# Substitutions in a minibinder against a VapC family toxin

The target is a bacterial VapC family toxin from a type II toxin-antitoxin system.

Target sequence: MVEFLRDSADTAKALKTIKPENLAISAVTRMELLVGAWNNAEIRKIEKSLDAIQEIAISEDISAKAIDLIRKYAKSHGLKIPDAIIAATAMDQSVELFTYNVRDFKFIKGLNLYSV

Starting binder sequence: QRSLILLAASSDPSDRHKILYTLVELAIEAKKKDDDDDEELEKFKKKLKARIKKAKKEEKKKKKQ

The predicted pose of the binder on its target:
Amino acid sequence: MVEFLRDSADTAKALKTIKPENLAISAVTRMELLVGAWNNAEIRKIEKSLDAIQEIAISEDISAKAIDLIRKYAKSHGLKIPDAIIAATAMDQSVELFTYNVRDFKFIKGLNLYSV
Amino acid sequence: QRSLILLAASSDPSDRHKILYTLVELAIEAKKKDDDDDEELEKFKKKLKARIKKAKKEEKKKKKQ
């Protein structure tokens, strides 16, 4: 029953109460955003939008956690490699994960999803 | 100590555009006093909104077939 435009306005309002220095993306998320750009002008705008936001690198521990998540959930729930690395990043850093596609992550034990 | 929230786009192209739309909005809010940057980001935000709407329509067509 939820429309993106209504959810986007509510979500943007909620996220605006969180300062940019308290937001982060994984390296995988940065790569997914850049791959989706249509041209170099869009790449520059994406990078500009990320200026104030931290990036969390894929550490050795994050890599190991992501492999464990794939072992557990790839066949049972269709967990994809990028999503496993994203979840592993949140779990390794002990932080909440925000996503518009909660169904892609909600089955992962030990992962805390941010809710508005 | 500060709480950190990890923003994520799944591999779904629609989710990438939704996360980008949100990020562009946050950047515009942070840079209100720079009119040139705001104008370019506002144009990009409109393009992302159109892409999200188009992807939703295409998804509905595939389900009907």

All structures and binding outcomes described here are computational predictions, not measurements.

## A to F at position 27 and R to Y at position 51

In the starting binder, A27 in the first helix rests against target S49, while R51 in the second meets target W38 and forms a salt bridge with E42. On a first pass, the substitutions seem to hurt predicted binding. F27 adds target K48, and Y51 keeps W38 but loses the bridge. That loss may be responsible, although binder K47 now pairs with E42. The starting design is retained.

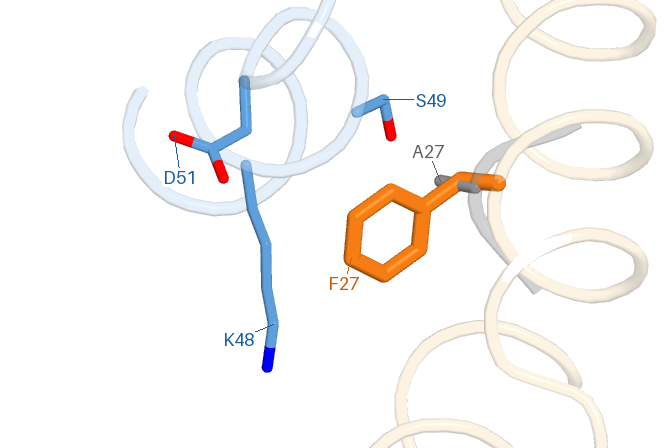
A to F at position 27 beside target K48, S49 and D51, with the old side chain gray, the new one orange and target residues blue. The close-ups each come from a single predicted structure, whose polar contacts are dashed; the description keeps to bonds found in a majority of the models.

## R to L at position 2, L to K at position 20 and I to V at position 52

Binder R2 grazes target E21 and N22, L20 contacts target I46, and I52 contacts target F4. It would seem that these substitutions leave predicted affinity lower, and they are discarded. L2 makes no lasting contact and V52 keeps F4. K20 places a charged side chain against hydrophobic target L33 and I46, a plausible source of the penalty.

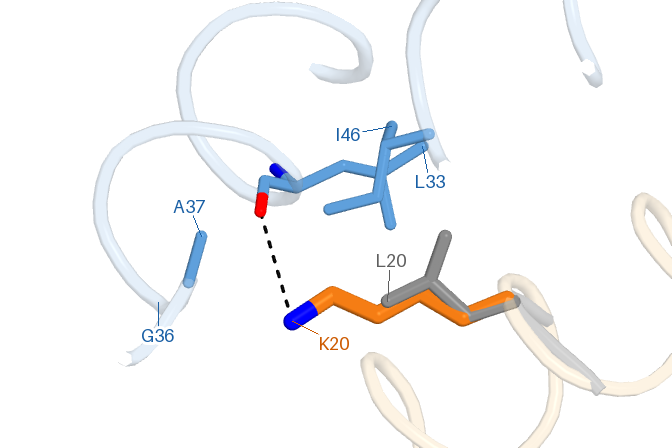
L to K at position 20, near target L33 and I46.

## L to Y at position 4 and R to A at position 16

On the binder's strand, L4 touches target N22, L23, A24, Q54 and V95; in its first helix, R16 pairs with target E32. The prediction is essentially unchanged binding, and neither substitution is kept. Y4 gains a hydrogen bond to target Q93, while A16 gives up the salt bridge. The effects may cancel, or both may be small.

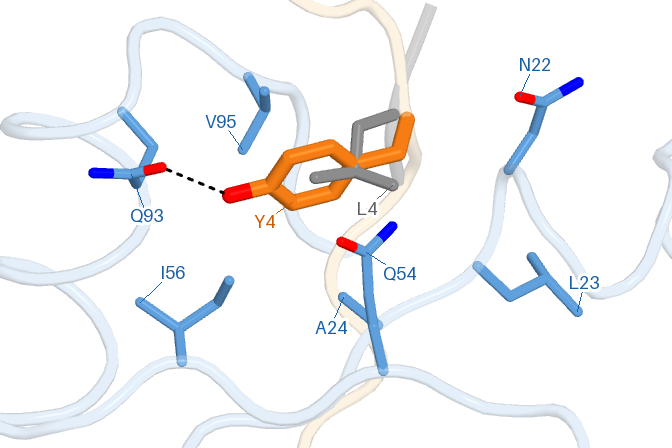
L to Y at position 4, among target N22, A24, I56, Q93 and V95.

## L to Y at position 26 and K to N at position 31

Binder L26 lies against target L15 and K16, and loop residue K31 sits near the like charge of target K48. At first sight, the pair seems neutral for predicted binding. Y26 hydrogen bonds to the target backbone at L15 and I18, and N31 removes the repulsion, but contacts lost elsewhere may offset these gains. The starting design stands.

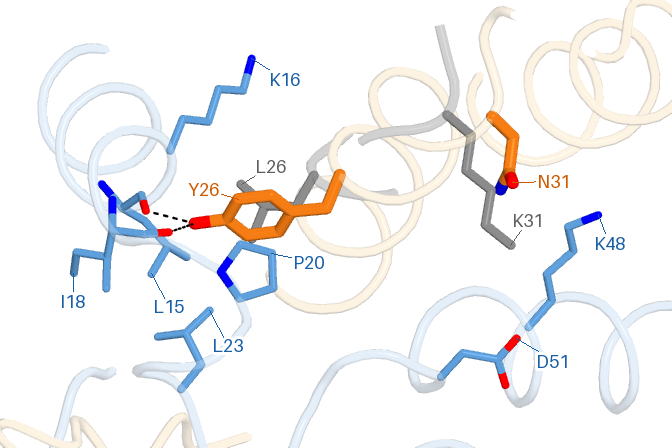
L to Y at position 26 and K to N at position 31, with target L15, K16, I18 and K48.

## K to Q at position 18 and L to I at position 23

In the binder's first helix, K18 touches target F4 and Y100, and L23 touches target L50. The substitutions appear to leave predicted affinity higher. Q18 keeps Y100, while I23 spreads across target S49, L50 and I53. Isoleucine may fit this largely hydrophobic patch more closely, although its contribution cannot be separated from that of glutamine. Both are carried forward in the best design so far.

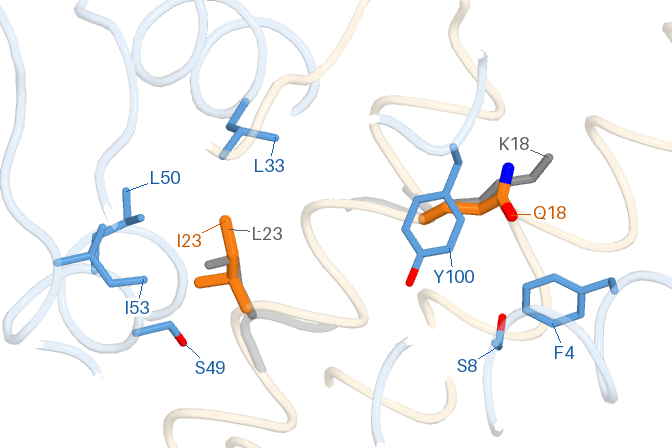
L to I at position 23 and K to Q at position 18, with target F4, S49, L50, I53 and Y100.

## S to Y at position 10, I to F at position 23 and A to E at position 27

Binder loop residue S10 hydrogen bonds to target D104 and touches F105; I23 covers target S49, L50 and I53, and A27 also meets S49. The computed verdict is reduced binding, so none is adopted. Y10 moves to target E32, P82 and D83, F23 exchanges S49 for target L23, and E27 hydrogen bonds to S49. The added bulk may displace the first helix, which loses contact with target F98 and a hydrogen bond to Y100.

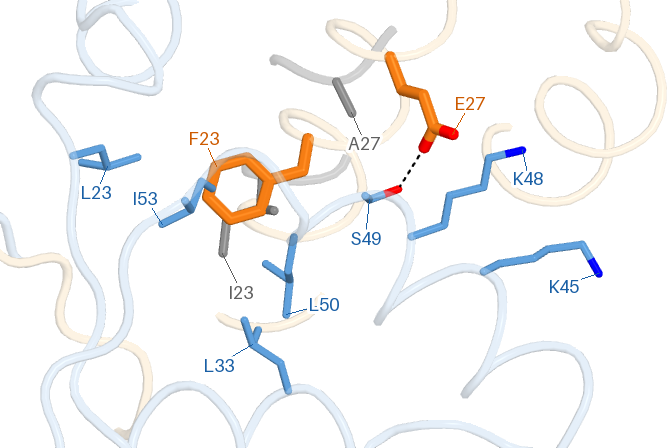
I to F at position 23 and A to E at position 27, with target L23, S49, L50 and I53.

## I to M at position 5 and A to F at position 27

Binder I5 contacts target I18, L23 and Y114, and A27 contacts target S49. On a first reading, predicted binding seems unaffected, and the pair is set aside. M5 additionally reaches target L15, E96 and F98, and F27 reaches target K48. The backbone bonds from position 5 to target N22 and A24 persist, and may matter more than the extra packing.

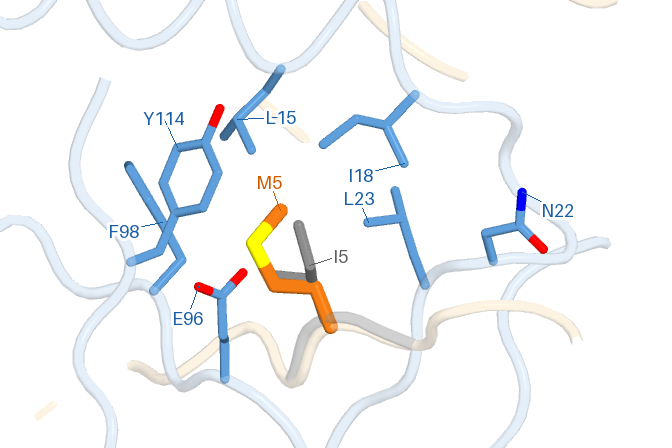
I to M at position 5, among target L15, I18, L23, F98 and Y114.

## S to Y at position 10, E to N at position 29 and R to V at position 51

Binder S10 engages target D104 and F105, while E29 and R51 form salt bridges with target K16 and E42, respectively. It would seem that the substitutions leave predicted affinity far lower. Y10 hydrogen bonds to target N101 and D104, N29 loses steady contact, and V51 retains only target W38. Removing two salt bridges together is a likely cause. None is kept.

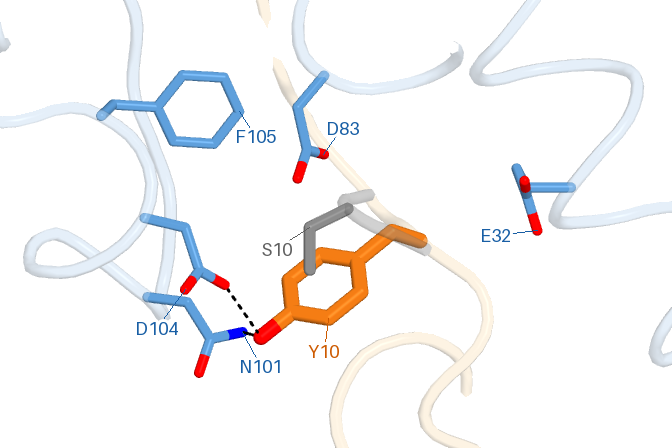
S to Y at position 10, near target N101, D104 and F105.

## E to D at position 25 and R to Q at position 51

Binder E25 leans on target K16, and R51 engages target W38 and E42. The prediction for this pair is weaker binding, and it is dropped. D25 gains a salt bridge to K16, but Q51 loses E42 and only brushes W38. Binder K47 again takes up E42, apparently without making up for arginine's combination of charge and packing.

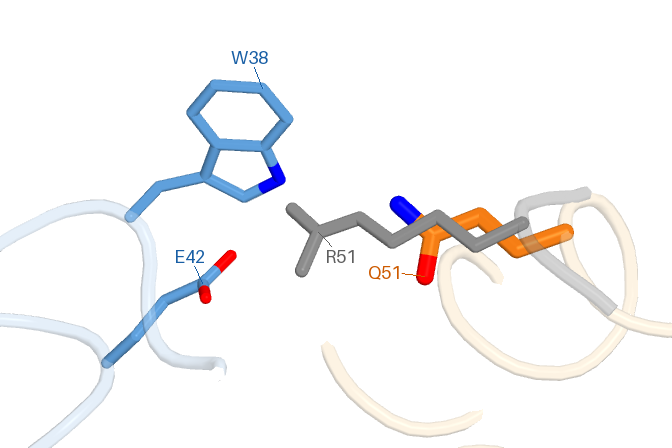
R to Q at position 51, beside target W38 and E42.

## F to E at position 44 and K to I at position 49

In the binder's second helix, F44 sits against target E42, K45 and I46, whereas K49 has no stable partner. On initial assessment, the substitutions seem to hurt predicted binding severely and are rejected. The binder cannot be placed reliably, so its new contacts are unknown. A carboxylate would plausibly be unwelcome beside hydrophobic I46 and acidic E42.

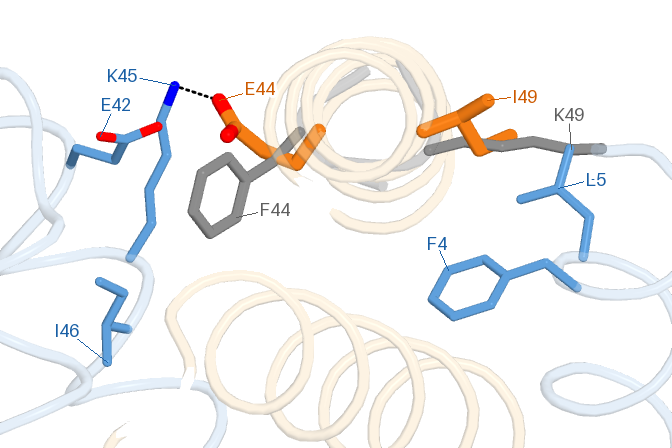
F to E at position 44 and K to I at position 49, with target L5, E42, K45 and I46.

## L to M at position 26 and F to V at position 44

Binder L26 touches target K16, and F44 covers target E42, K45 and I46. This pair appears to leave modelled affinity far lower and is not retained. Again no dependable bound structure emerges. Since both this trial and the previous one remove F44, its large ring may be an anchor that even hydrophobic valine cannot replace.

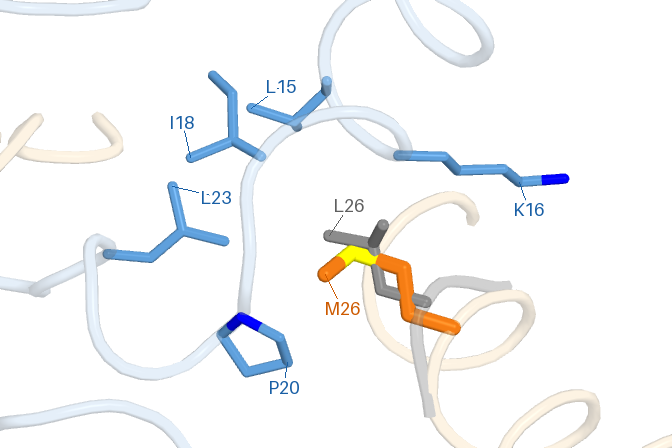
L to M at position 26, near target L15, K16 and L23.

## A to G at position 8 and I to L at position 23

Binder A8 touches target I86 and L97 and shares a backbone hydrogen bond with F98; I23 meets target S49, L50 and I53. The calculation finds little effect on binding, so the best design so far stands. G8 loses its packing but keeps the bond, and binder L23 retains L50 and I53. The interactions that survive are probably the more important ones.

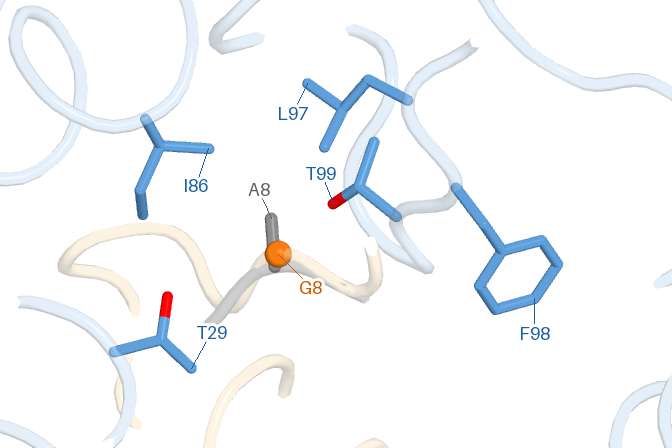
A to G at position 8, with target I86, L97 and F98.

## L to N at position 6, I to L at position 19 and L to M at position 26

Binder L6 nestles among target A24, I25, T89, A90 and L97, I19 meets target F98 and Y100, and L26 meets target K16. On a first pass, the set seems to hurt predicted binding and is discarded. N6 bonds to the target backbone at S26 but sheds most packing, L19 loses F98, and M26 adds target L23. A polar amide in a hydrophobic pocket is one likely cost.

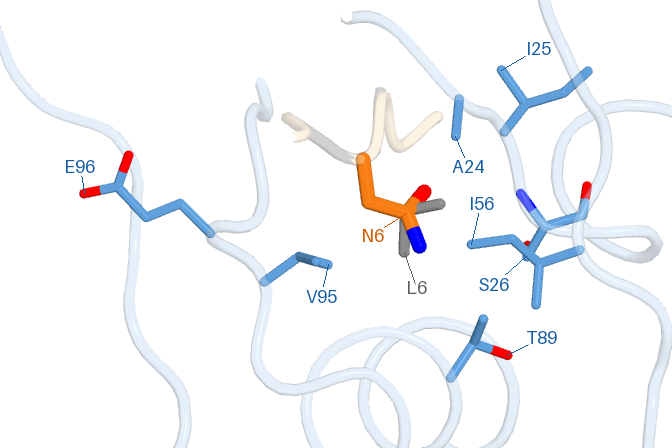
L to N at position 6, among target A24, I25, S26 and T89.

## L to Y at position 4 and L to T at position 26

Binder L4 lies across target N22, L23, A24, Q54 and V95, and L26 against target K16. It would seem that the substitutions leave predicted affinity about where it was, and neither is adopted. Y4 again hydrogen bonds to target Q93, while T26 shifts to target P20. Having twice accompanied a neutral result, the Q93 bond probably offers little.

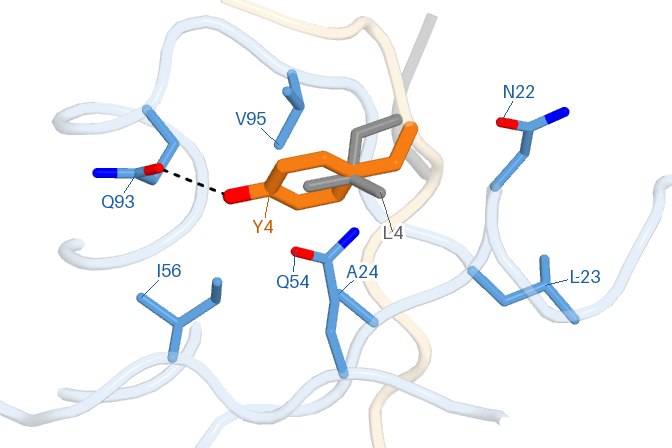
L to Y at position 4, with target Q54, I56, Q93 and V95.

## L to Y at position 20, D to N at position 38 and K to R at position 49

Binder L20 fits against target L33 and I46; D38 and K49 have no consistent target contacts. The computed verdict is greatly reduced binding, and none is kept. N38 remains free and R49 only skims target L5. Y20 keeps its partners and bonds to the target backbone at E42, but binder F44 loses I46, suggesting that tyrosine crowds it aside.

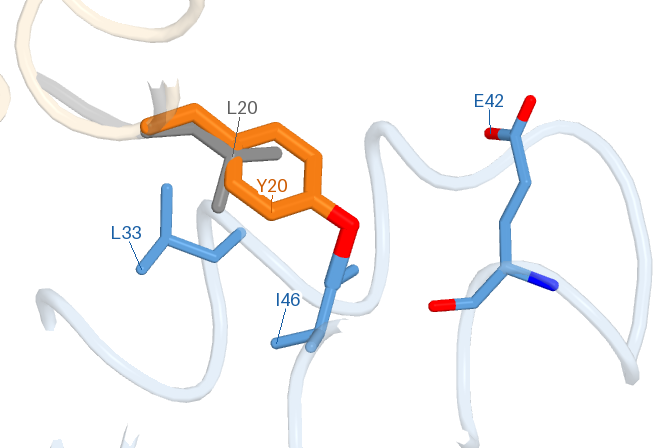
L to Y at position 20, beside target L33, E42 and I46.

## A to R at position 9 and I to Q at position 23

Binder loop residue A9 lightly contacts target T29, E32, L33 and I86, while I23 covers target S49, L50 and I53. At first sight, the pair seems to hurt predicted binding badly, and it is dropped. R9 forms salt bridges with target E32 and D83, yet Q23 keeps only I53, and binder L7 and I19 each lose a hydrophobic contact. Lost packing probably outweighs the new charge pairs.

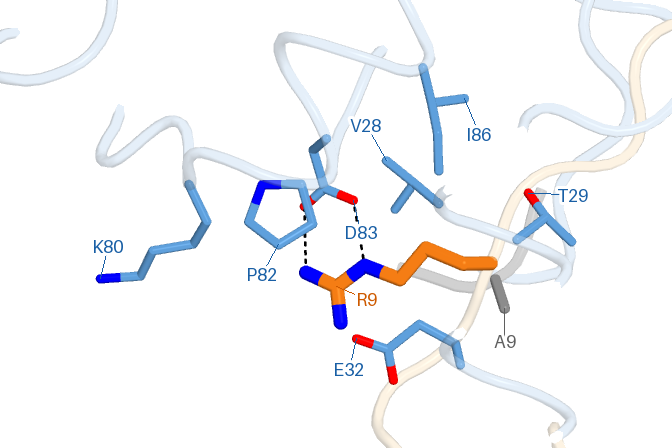
A to R at position 9, among target E32, P82, D83 and I86.

## L to I at position 4 and L to G at position 7

Binder L4 rests on target N22, L23, A24, Q54 and V95; L7 touches target L15, L23 and F98 and bonds to the backbone of A24. These substitutions appear to leave predicted affinity higher, and both enter the best design so far.

The binder shifts. I4 takes over from binder I5, contacting target I18 and Y114 and pairing with the backbone of N22 and A24, while G7 bonds to the backbone of target F98. The strand thus seems to slide by one residue, perhaps aided by glycine's flexibility, although neither substitution is tested alone.

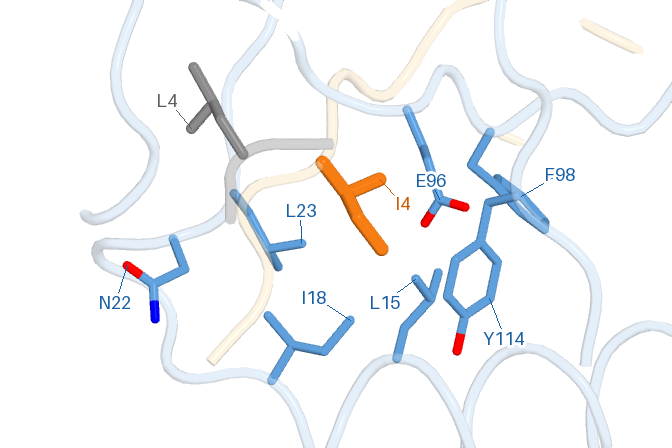
L to I at position 4, with the old binder laid onto the new pose, near target I18, N22 and Y114.

## R to P at position 2, S to H at position 3 and A to F at position 27

Binder R2 now pairs with target E96 and touches Y114, S3 meets target V95, and A27 meets target S49. The prediction is enhanced binding, and all three are carried forward. P2 settles on target A24 and Q54, H3 makes a backbone hydrogen bond with target N22, and F27 adds target K48. Extended strand pairing may explain the gain, since earlier combinations containing F27 bring none.

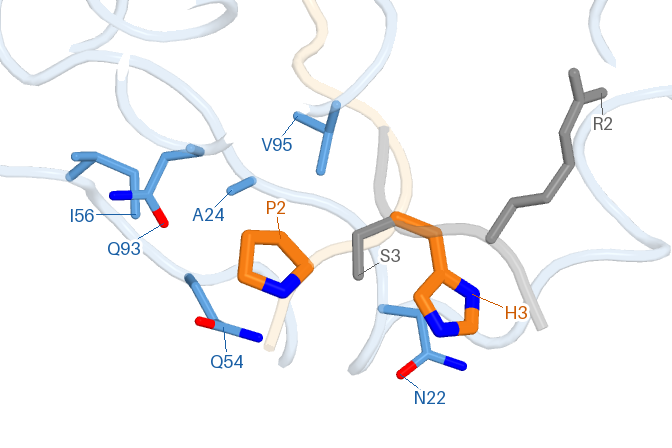
R to P at position 2 and S to H at position 3, with the old binder laid onto the new pose, near target N22, A24 and Q54.

## I to A at position 19 and R to Y at position 51

Binder I19 lies against target F98 and Y100, and R51 engages target W38 and E42. On initial assessment, the pair seems to hurt predicted binding severely and is rejected. The bound arrangement is too uncertain to assign contacts. Alanine presumably leaves the aromatic patch uncovered while tyrosine forfeits the salt bridge, loosening both helices at once.

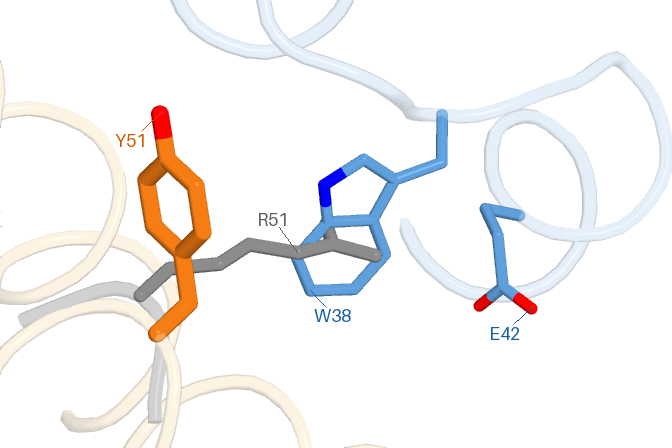
R to Y at position 51, beside target W38 and E42.

## The final design and what the target favors

The best design overall carries P2, H3, I4, G7, Q18, I23 and F27. It is predicted to bind far better than the starting design, with a confidently modelled interface.

Final binder sequence: QPHIILGAASSDPSDRHQILYTIVELFIEAKKKDDDDDEELEKFKKKLKARIKKAKKEEKKKKKQ

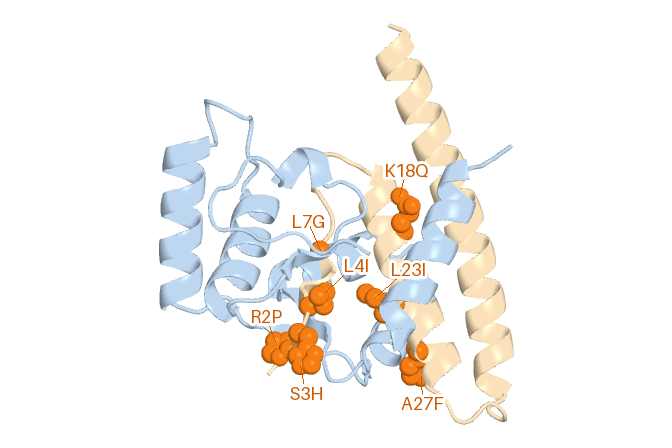
The final complex, with the target pale blue, the binder pale orange and side chains that differ from the start as orange spheres.

The predictions favor a binder strand whose backbone pairs with target N22 and A24 on one side and E96 and F98 on the other. In the final register, hydrophobic side chains reinforce this pairing: I4 against target I18, L23 and Y114, I5 against target A24, A90, V95 and L97, and L6 against target F98. Proline and histidine precede them, and glycine follows.

Along the helices, the predictions favor medium-sized aliphatic residues at binder position 19, facing target F98 and Y100; at 20, facing target L33 and I46; and at 23, facing target L50 and I53. They also favor phenylalanine at 44 over target I46, arginine at 51 beside target W38 and E42, and possibly an acidic residue at 29 near target K16.

Because substitutions are tested in groups, these preferences remain inferences. The predictions argue against polar or oversized residues in the hydrophobic sites, against tyrosine at binder position 10, and against replacing binder F44 or R51. Extra hydrogen bonds and salt bridges bring no predicted benefit where they come at the expense of the central hydrophobic packing.